# Mutating an antibody Fv against a DUF2584 family protein

The starting design was an antibody Fv that sat against its target, a DUF2584 family protein from Cyanophyceae, through the three CDR loops of its heavy chain. All structures and outcomes described here are computed predictions, and none has been tested by experiment.

Target sequence: MGMPCQVNSILKLKTAKGYPAVLELGSRHEVNKHGYRIFPIDVPLCLVNEHWQAHADVVIDKLTWQQQTTSLQFRIVRVYETPFMMQ

Starting design: VH: EVQLVESGGGLVQPGGSLRLSCAASGFTLRVSLIHWVRQAPGKGLEWVASIGLLFGATSYADSVKGRFTISADTSKNTAYLQMNSLRAEDTAVYYCARLVASPSYNSLMLAYWGQGTLVTVSS VL: DIQMTQSPSSLSASVGDRVTITCRASQSISNNVAWYQQKPGKAPKLLIYSASTLQSGVPSRFSGSRSGTDFTLTISSLQPEDFATYYCQQLDSSGRVATFGQGTKVEIK

Backbone model:
């Protein structure tokens, strides 16, 4: 049968590898992650950094798999007044 | 309404120090990125330094590295440029500018500028 | 070390003229190139970002284009208020390092 697929409920990006330089409502970003990954489309996800700090919600508009890479197009939909830590 | 207001410019002797302020309103500095850009009289624009508050990352032009320090106080929504060991060639109008990410993918631009503050380094 | 070489350094033109200003990057760069207008005693004003996107509130006679490492600002029909100095500017991918061209002064013929 097919492999189990885990659906990610967060988007984790490293500051050196695709985390947005600024958080601006409505700004659009494109990033690549190694491997074939599955993310929900058109629903809010918590954007976290490598330290598991959350500053914003994002929505992924497009996900593409090619050459062992997941390409994501997303937009900032909410910027928190106060960041928090994810478990 | 987004505004940036520079202050702290003035006349200073070579070797002296001066601290410039960039007071921000209409946006939250904590998740923003601020640039300092200067313009010597009758000359073009020269990038000086930047600070990204989200990660605390700083960058400096070679001409000021080691002499200038960029910082910010997010509780006051204000960025600062500490200028030490000033030289005559540092004489310029100093602008602060806000980096904006656009609805176009991976697009960055300096969309908002202050009106500048004059620094004169003269004996 | 990215350099932006802007040409010409100055030009003279009449109202109604088509004006073209070119900025060449010293190596291949992203589309994070902007064009600014500056009048004496004023801060720079953003005209074009992402090489070709017109900033809100900027007249449609301004346009930007890219061919390889060459970036071009065009004013299709020069107006009296367009006599100013123009700068191109590149931002690196981090948004923390900027490089400006030397500027082009557009003067009345």
């Amino acid at each position: 049968m097919g492999m189990p697929c885990q659906v990610n409920s967060i988007l984790k990006l490293k500051t050196a590898k695709g985390y947005p330089a600024v958080l601006e409502l409505g700004s659009r970003h494109e990033v690549n992650k190694h491997g074939y990954r599955i993310f929900p489309i058109d629903v809010p996800l918590c954007l976290v950094n490598e330290h598991w700090q959350a500053h914003a919600d994002v929505v992924i508009d497009k996900l593409t798999w090619q050459q062992q890479t997941t390409s994501l197009q997303f937009r900032i939909v909410r910027v928190y007044e106060t960041p928090f830590m994810m478990q | 309404e987004v505004q940036l207001v520079e202050s702290g410019g003035g006349l200073v002797q070579p070797g002296g120090s001066l601290r410039l302020s960039c007071a921000a309103s209409g946006f939250t500095l904590r998740v923003s990125l601020i640039h300092w850009v200067r313009q010597a009289p009758g000359k073009g624009l020269e990038w000086v330094a930047s600070i990204g508050l989200l990660f605390g990352a700083t960058s400096y032009a070679d001409s000021v590295k080691g002499r200038f320090t960029i910082s910010a106080d997010t509780s006051k929504n204000t960025a600062y440029l500490q200028m030490n060991s000033l030289r005559a060639e540092d004489t310029a109008v100093y602008y602060c500018a806000r980096l904006v990410a656009s609805p176009s993918y991976n697009s960055l631009m300096l969309a908002y500028w202050g009106q500048g503050t004059l620094v004169t380094v003269s004996s | 070390d990215i350099q932006m070489t802007q040409s010409p350094s100055s030009l003279s033109a009449s109202v109604g003229d088509r004006v073209t200003i070119t900025c060449r990057a010293s190596q291949s760069i992203s589309n994070n190139v902007a064009w600014y207008q500056q009048k004496p005693g004023k801060a720079p004003k953003l005209l074009i970002y992402s090489a070709s996107t017109l900033q809100s509130g900027v007249p449609s006679r301004f346009s930007g284009s890219r061919s390889g490492t060459d970036f071009t600002l065009t004013i299709s029909s020069l107006q009296p208020e367009d006599f100013a100095t123009y700068y191109c500017q590149q931002l690196d991918s981090s948004g923390r390092v900027a490089t400006f061209g030397q500027g082009t002064k557009v003067e009345i013929k």

Binder residues carry the prefix H: (heavy) or L: (light), and residues without a prefix belong to the target. Numbering runs sequentially along each chain.

In CDR-H1, H:Arg30 reached His55, Tyr80 and Pro83, while H:Val31 lay against Leu23 and Val79. In CDR-H2, H:Leu54 rested on Leu23 and His55, and H:Phe55 on Thr15 and Tyr19. CDR-H3 began with a salt bridge from H:Arg98 to Glu24, covered Val22, and continued along the target strand bearing Arg28, His29 and Glu30.

Each design added one mutation to the running best, at first the starting design, and only improvements were carried forward.

## CDR-H3 and CDR-H2 around the Val22 loop

H:Ala101Lys placed a long, cationic side chain in CDR-H3, where alanine had only grazed Val22, Glu24, Ser27 and His29. With it applied, predicted binding was greatly reduced. The lysine lay on Ser27 and His29, hydrogen-bonded to the Arg28 backbone, and bonded to Glu24 through its own backbone. However, H:Val100 left Glu24, H:Ser102 lost its backbone bond to Arg28, and H:Tyr105 lost its bond to Gln73. Fitting so long a residue probably disturbed the loop.

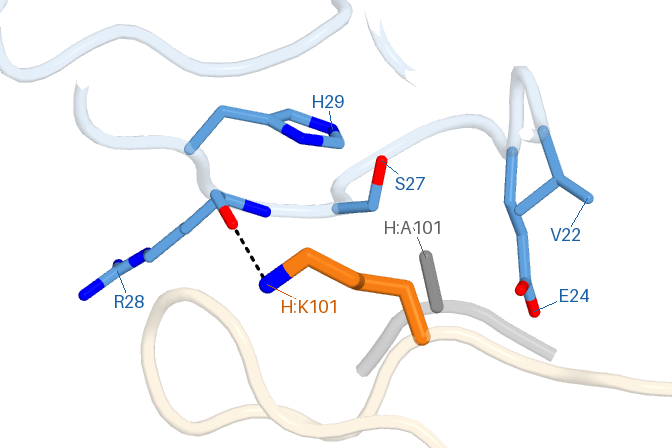
H:Ala101Lys, with the old side chain in gray, the new one in orange, and target Val22, Glu24, Ser27, Arg28 and His29 in blue. Dashes in these pictures mark polar contacts in a single prediction; only those that persist from model to model count as bonds in the text.

The next design tested H:Leu99Glu, at a CDR-H3 leucine that rested on Val22. The result was predicted to be a far looser binder than the running best. Glutamate made only glancing contact with Ala21 and Val22, whose nonpolar side chains presumably offered a carboxylate nothing in exchange for lost water.

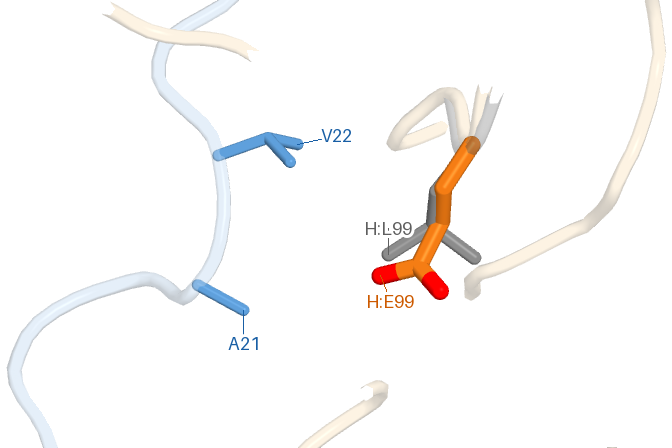
H:Leu99Glu beside target Ala21 and Val22.

In CDR-H2, H:Leu54Trp enlarged a residue that lay against Leu23 and His55. This variant was expected to bind less tightly than the running best. The indole settled on Tyr19 instead, while H:Arg30 gained a hydrogen bond to the Glu81 backbone and H:Leu108 met Ala21. These additions apparently did not make up for the leucine's fit.

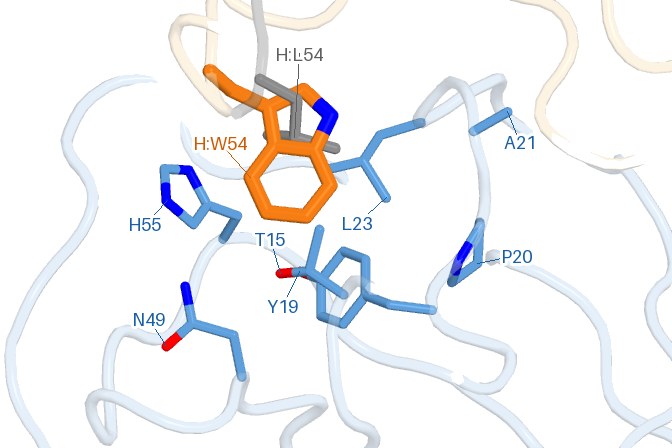
H:Leu54Trp among target residues including Tyr19, Ala21, Leu23 and His55.

H:Ala101Tyr put an aromatic ring where alanine had brushed Val22, Glu24, Ser27 and His29. With it introduced, computed affinity fell sharply. The tyrosine could not be placed reliably, so no contacts explained the result, although the ring may have been too large for the site.

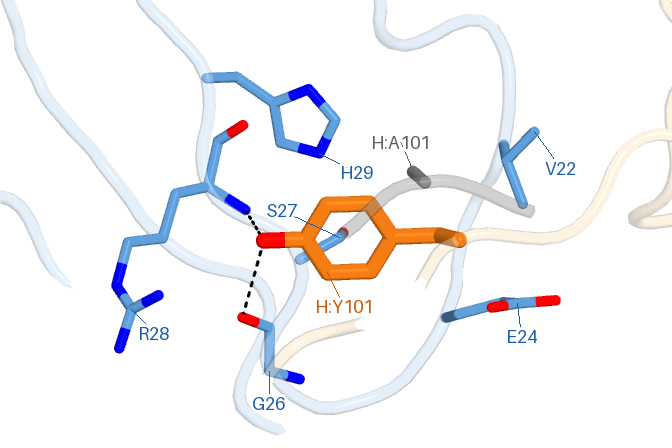
H:Ala101Tyr near target Val22, Glu24, Ser27 and His29.

## CDR-H3 along the Arg28 strand and adjoining loop

H:Tyr105Glu replaced a tyrosine that lay across Arg28, His29 and Gln73 and hydrogen-bonded to Gln73. Its predicted effect was to weaken binding. Glutamate found no lasting contact with the target, and the backbone bond between H:Ser102 and Arg28 disappeared. Despite the nearby arginine, this surface seemed to reward packing more than negative charge.

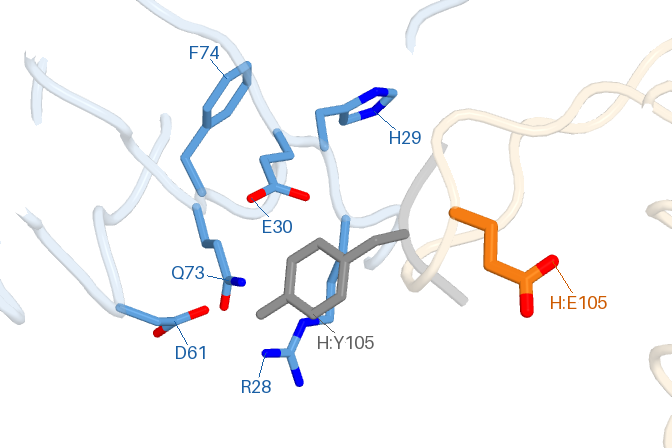
H:Tyr105Glu with target Arg28, His29, Glu30, Asp61 and Gln73.

H:Asn106Leu changed a residue that made a backbone-to-backbone hydrogen bond with Arg28 and also bonded to the Glu30 backbone. Modelled affinity was compromised. Leucine kept neither bond and only skimmed those two residues, and H:Tyr105 lost its bond to Gln73. The asparagine amide had probably helped hold the loop against the strand, which a hydrocarbon could not do in the same way.

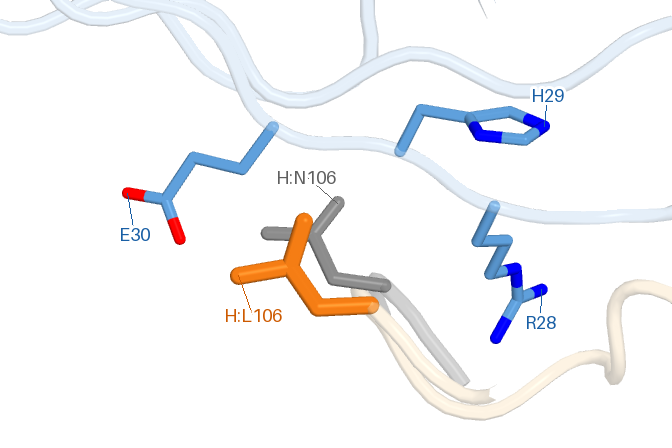
H:Asn106Leu beside target Arg28, His29 and Glu30.

H:Tyr105Phe removed the hydroxyl from the tyrosine that covered Arg28, His29 and Gln73 and bonded to the last of these. With this mutation applied, predicted binding was roughly maintained, and the running best stayed unchanged. Phenylalanine covered the same three residues without the hydrogen bond, suggesting that the bond contributed little.

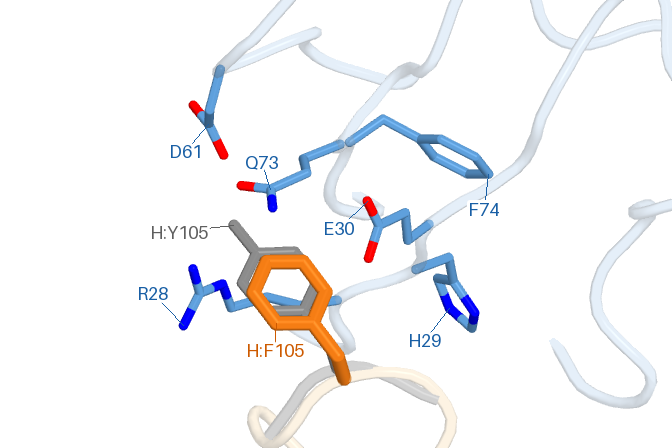
H:Tyr105Phe with target Arg28, His29 and Gln73.

Next came H:Leu99Tyr, at the leucine lying on Val22. The resulting design was computed to be a much looser binder than the running best. Tyrosine scarcely reached Val22, which H:Leu33 now contacted. H:Ala101 gained contacts with Glu24 and Ser27, and H:Ser102 lost its backbone bond to Arg28. The ring seemed to rearrange its surroundings without reproducing the leucine's fit.

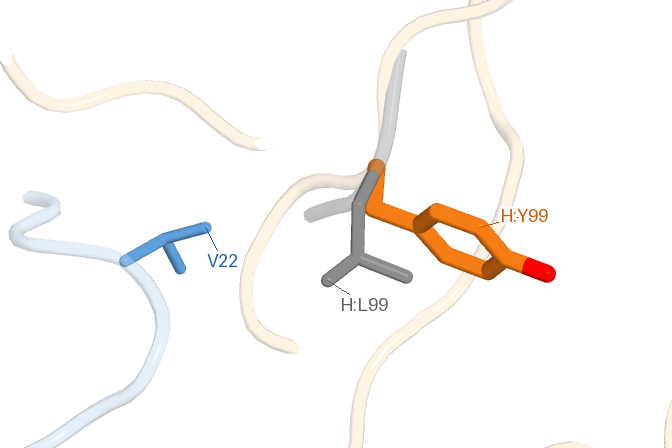
H:Leu99Tyr beside target Val22.

H:Ala101Leu added a branched hydrocarbon where alanine had lightly met Val22, Glu24, Ser27 and His29. The variant was predicted to bind far less tightly than the running best. Leucine pressed against Val22, Ser27 and His29, but H:Ser102 and H:Asn106 lost their backbone bonds to Arg28, and H:Asn106 also lost its bond to Glu30. The added bulk probably shifted the loop while supplying no hydrogen bonds in return.

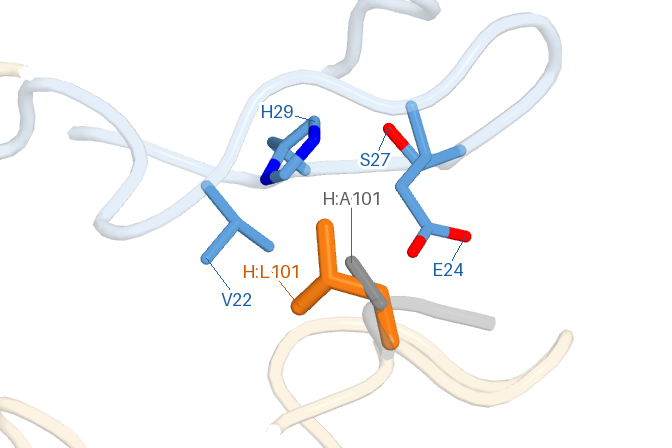
H:Ala101Leu among target Val22, Glu24, Ser27 and His29.

H:Val100Ile added one carbon to a side chain resting on Glu24. With it introduced, modelled affinity held about steady, and valine was retained. Isoleucine made the same contact, so the extra carbon apparently found nothing useful to do.

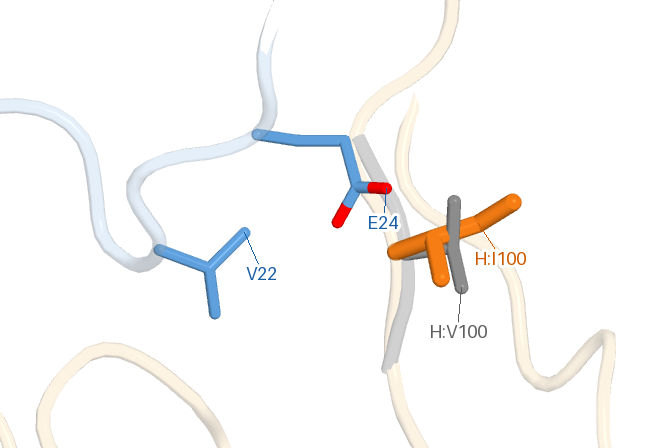
H:Val100Ile near target Val22 and Glu24.

## CDR-H1 against Leu23 and the Tyr80 loop

H:Val31Thr altered a residue that touched Leu23 and Val79 and shared a backbone hydrogen bond with Leu23. The mutation left predicted binding much as it was and was not carried forward. Threonine lost the Val79 contact but kept both interactions with Leu23, probably because its branched shape resembles valine's.

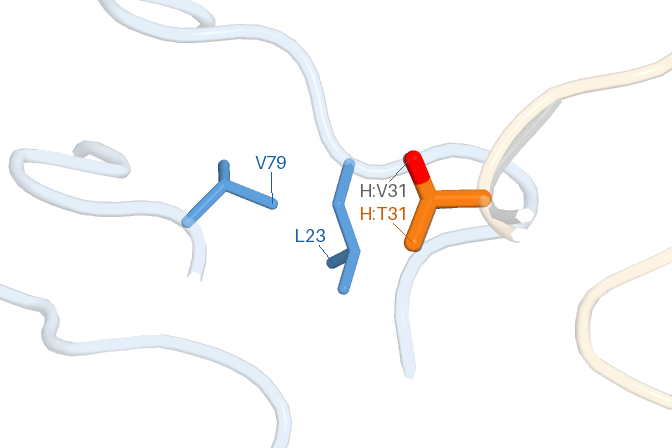
H:Val31Thr with target Leu23 and Val79.

H:Arg30Leu replaced an arginine that hydrogen-bonded to His55 and the Tyr80 backbone while leaning on Pro83. Predicted affinity was impaired. Leucine retained only the Pro83 contact, which suggested that the guanidinium group's hydrogen bonds mattered beyond packing alone.

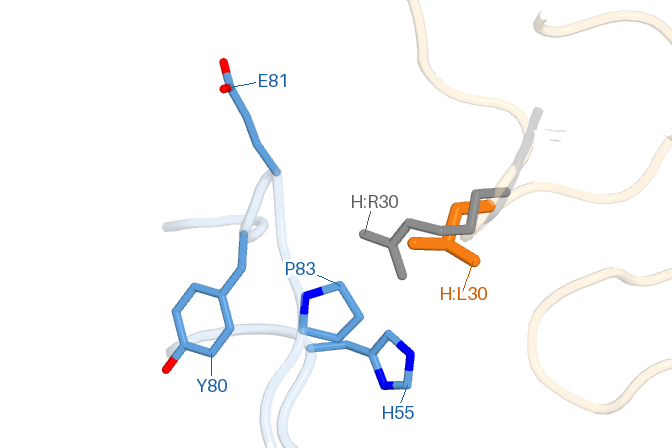
H:Arg30Leu near target His55, Tyr80, Glu81 and Pro83.

## CDR-H3 and CDR-H1 across the binding site

H:Tyr105Met put a flexible thioether in place of the ring that spanned Arg28, His29 and Gln73 and bonded to Gln73. With it applied, predicted binding was enhanced, and this design became the running best. Methionine gave up the hydrogen bond but kept all three packing contacts and added Glu30. Its pliable, largely nonpolar chain may have followed the surface more closely than a rigid ring.

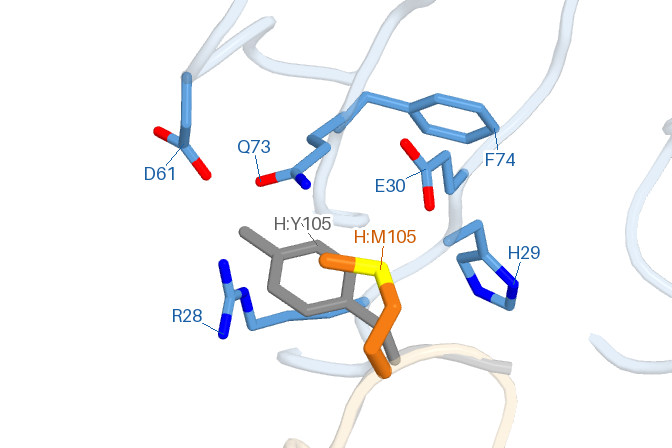
H:Tyr105Met with target Arg28, His29, Glu30 and Gln73.

H:Leu99Trp was evaluated on this new background, in which the leucine made only light contact with Val22. The design was expected to be a far looser binder than the running best. No dependable placement emerged for tryptophan. Together with the tyrosine result, this suggested that the position suited leucine's shape but not a large ring.

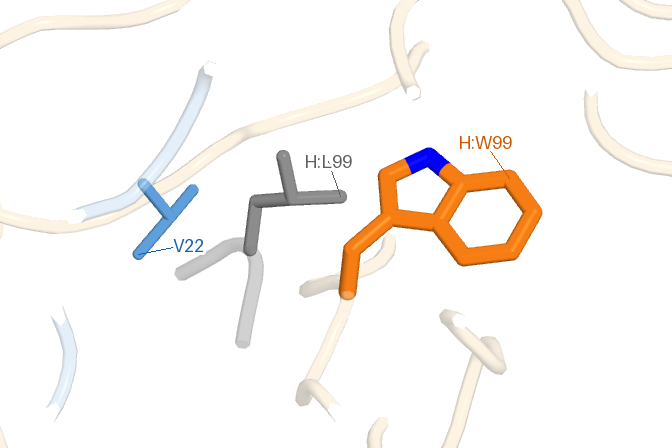
H:Leu99Trp beside target Val22.

H:Ser32Gly removed a CDR-H1 side chain at a position that just grazed Val22. This variant was computed to bind much less tightly than the running best. Glycine grazed Val22 too, and H:Val100 lost its contact with Glu24. These small changes hardly explained so large an effect, though glycine may have made the loop too flexible.

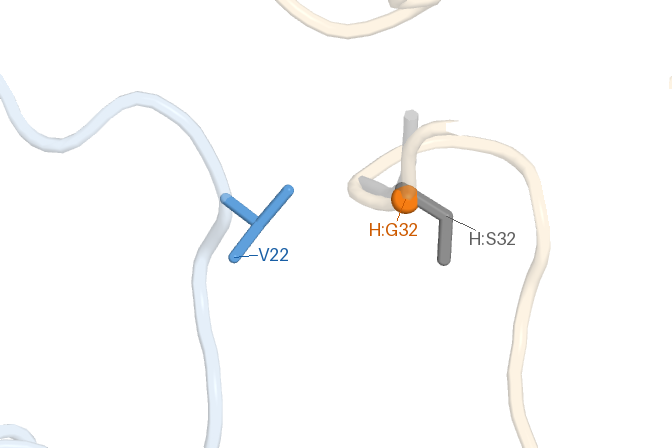
H:Ser32Gly near target Val22.

H:Ala101Asn brought a short amide to the site where alanine skimmed Val22, Glu24, Ser27 and His29. With it introduced, predicted affinity rose, and the mutation joined H:Tyr105Met in the running best. Asparagine hydrogen-bonded to the Val22 backbone, bonded to Glu24 through both side chain and backbone, and rested on Ser27. H:Asn106 also gained packing against Glu30. As with leucine here, H:Ser102 and H:Asn106 lost their backbone bonds to Arg28, but the compact amide probably repaid that loss with bonds of its own.

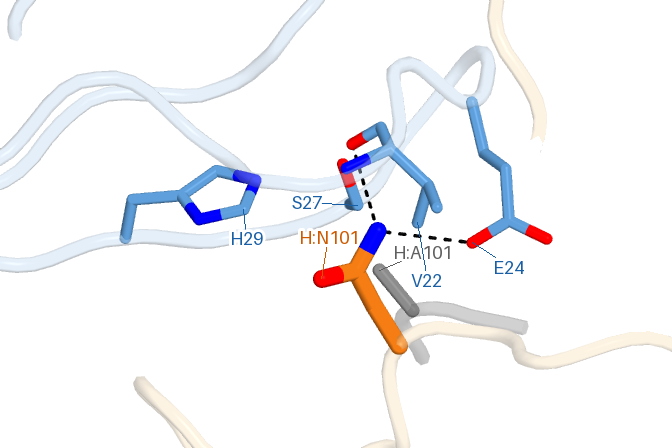
H:Ala101Asn among target Val22, Glu24, Ser27 and His29.

H:Ser32Glu put a longer, charged residue where serine had brushed Val22. Its modelled effect was to weaken binding greatly. Glutamate made no stable target contact. Although H:Leu108 gained a contact with Ala21, H:Arg30 lost His55 and Pro83, and H:Val31 lost its backbone bond to Leu23. Since glycine had also fared poorly, serine probably helped maintain the local loop structure.

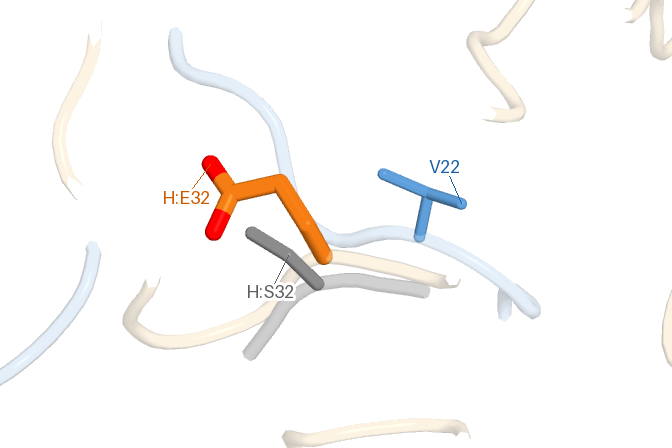
H:Ser32Glu near target Val22.

H:Arg30Lys kept the positive charge of the residue that bonded to His55 and the Tyr80 backbone and lay on Pro83. Computed affinity was diminished. Lysine exchanged all these contacts for a hydrogen bond to the Glu81 backbone. Charge alone seemed insufficient, presumably because an amine cannot bridge partners as the broad guanidinium group can.

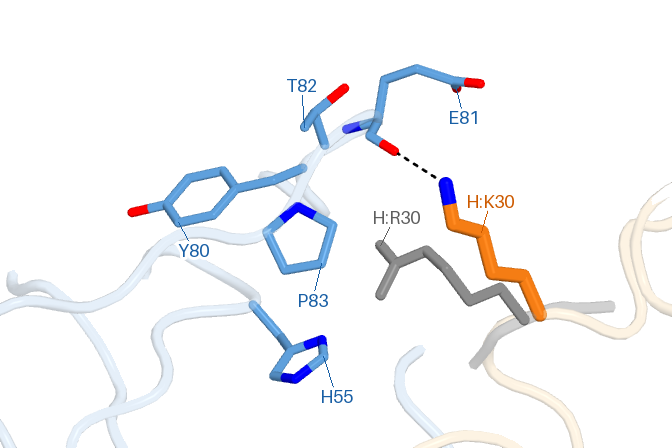
H:Arg30Lys with target His55, Tyr80, Glu81 and Pro83.

## The interface as a whole

The best design overall was H:Ala101Asn/H:Tyr105Met. It was predicted to bind better than the starting design, with moderate confidence in its modelled interface.

Final design: VH: EVQLVESGGGLVQPGGSLRLSCAASGFTLRVSLIHWVRQAPGKGLEWVASIGLLFGATSYADSVKGRFTISADTSKNTAYLQMNSLRAEDTAVYYCARLVNSPSMNSLMLAYWGQGTLVTVSS VL: DIQMTQSPSSLSASVGDRVTITCRASQSISNNVAWYQQKPGKAPKLLIYSASTLQSGVPSRFSGSRSGTDFTLTISSLQPEDFATYYCQQLDSSGRVATFGQGTKVEIK

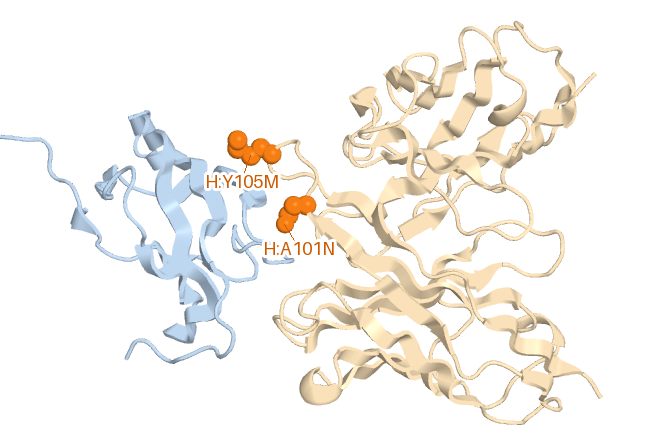
The whole final complex, with the target in pale blue, the binder in pale orange, and the side chains of H:Ala101Asn/H:Tyr105Met as orange spheres.

The predictions favored an interface carried by the heavy chain. In CDR-H3, they preferred a compact amide at H:101, able to bond to Glu24 and the Val22 backbone, although this was tried only alongside H:Met105. At H:105 they preferred an uncharged side chain that packed over the Arg28 strand, with methionine ahead of either ring. They also favored keeping the hydrogen bonds of H:Arg30 and H:Asn106, the aliphatic shapes of H:Leu54 and H:Leu99, and the small H:Ser32. Similar branched residues were tolerated at H:31 and H:100. The packing of H:Phe55 and the salt bridge of H:Arg98 persisted, but neither residue was mutated.

The changes most strongly disfavored were lysine, leucine or tyrosine at H:101, glutamate or large rings at H:99, and glycine or glutamate at H:32. The original residues at all three positions made only modest contact with this target, so sparse contact was no sign that a position could be changed freely.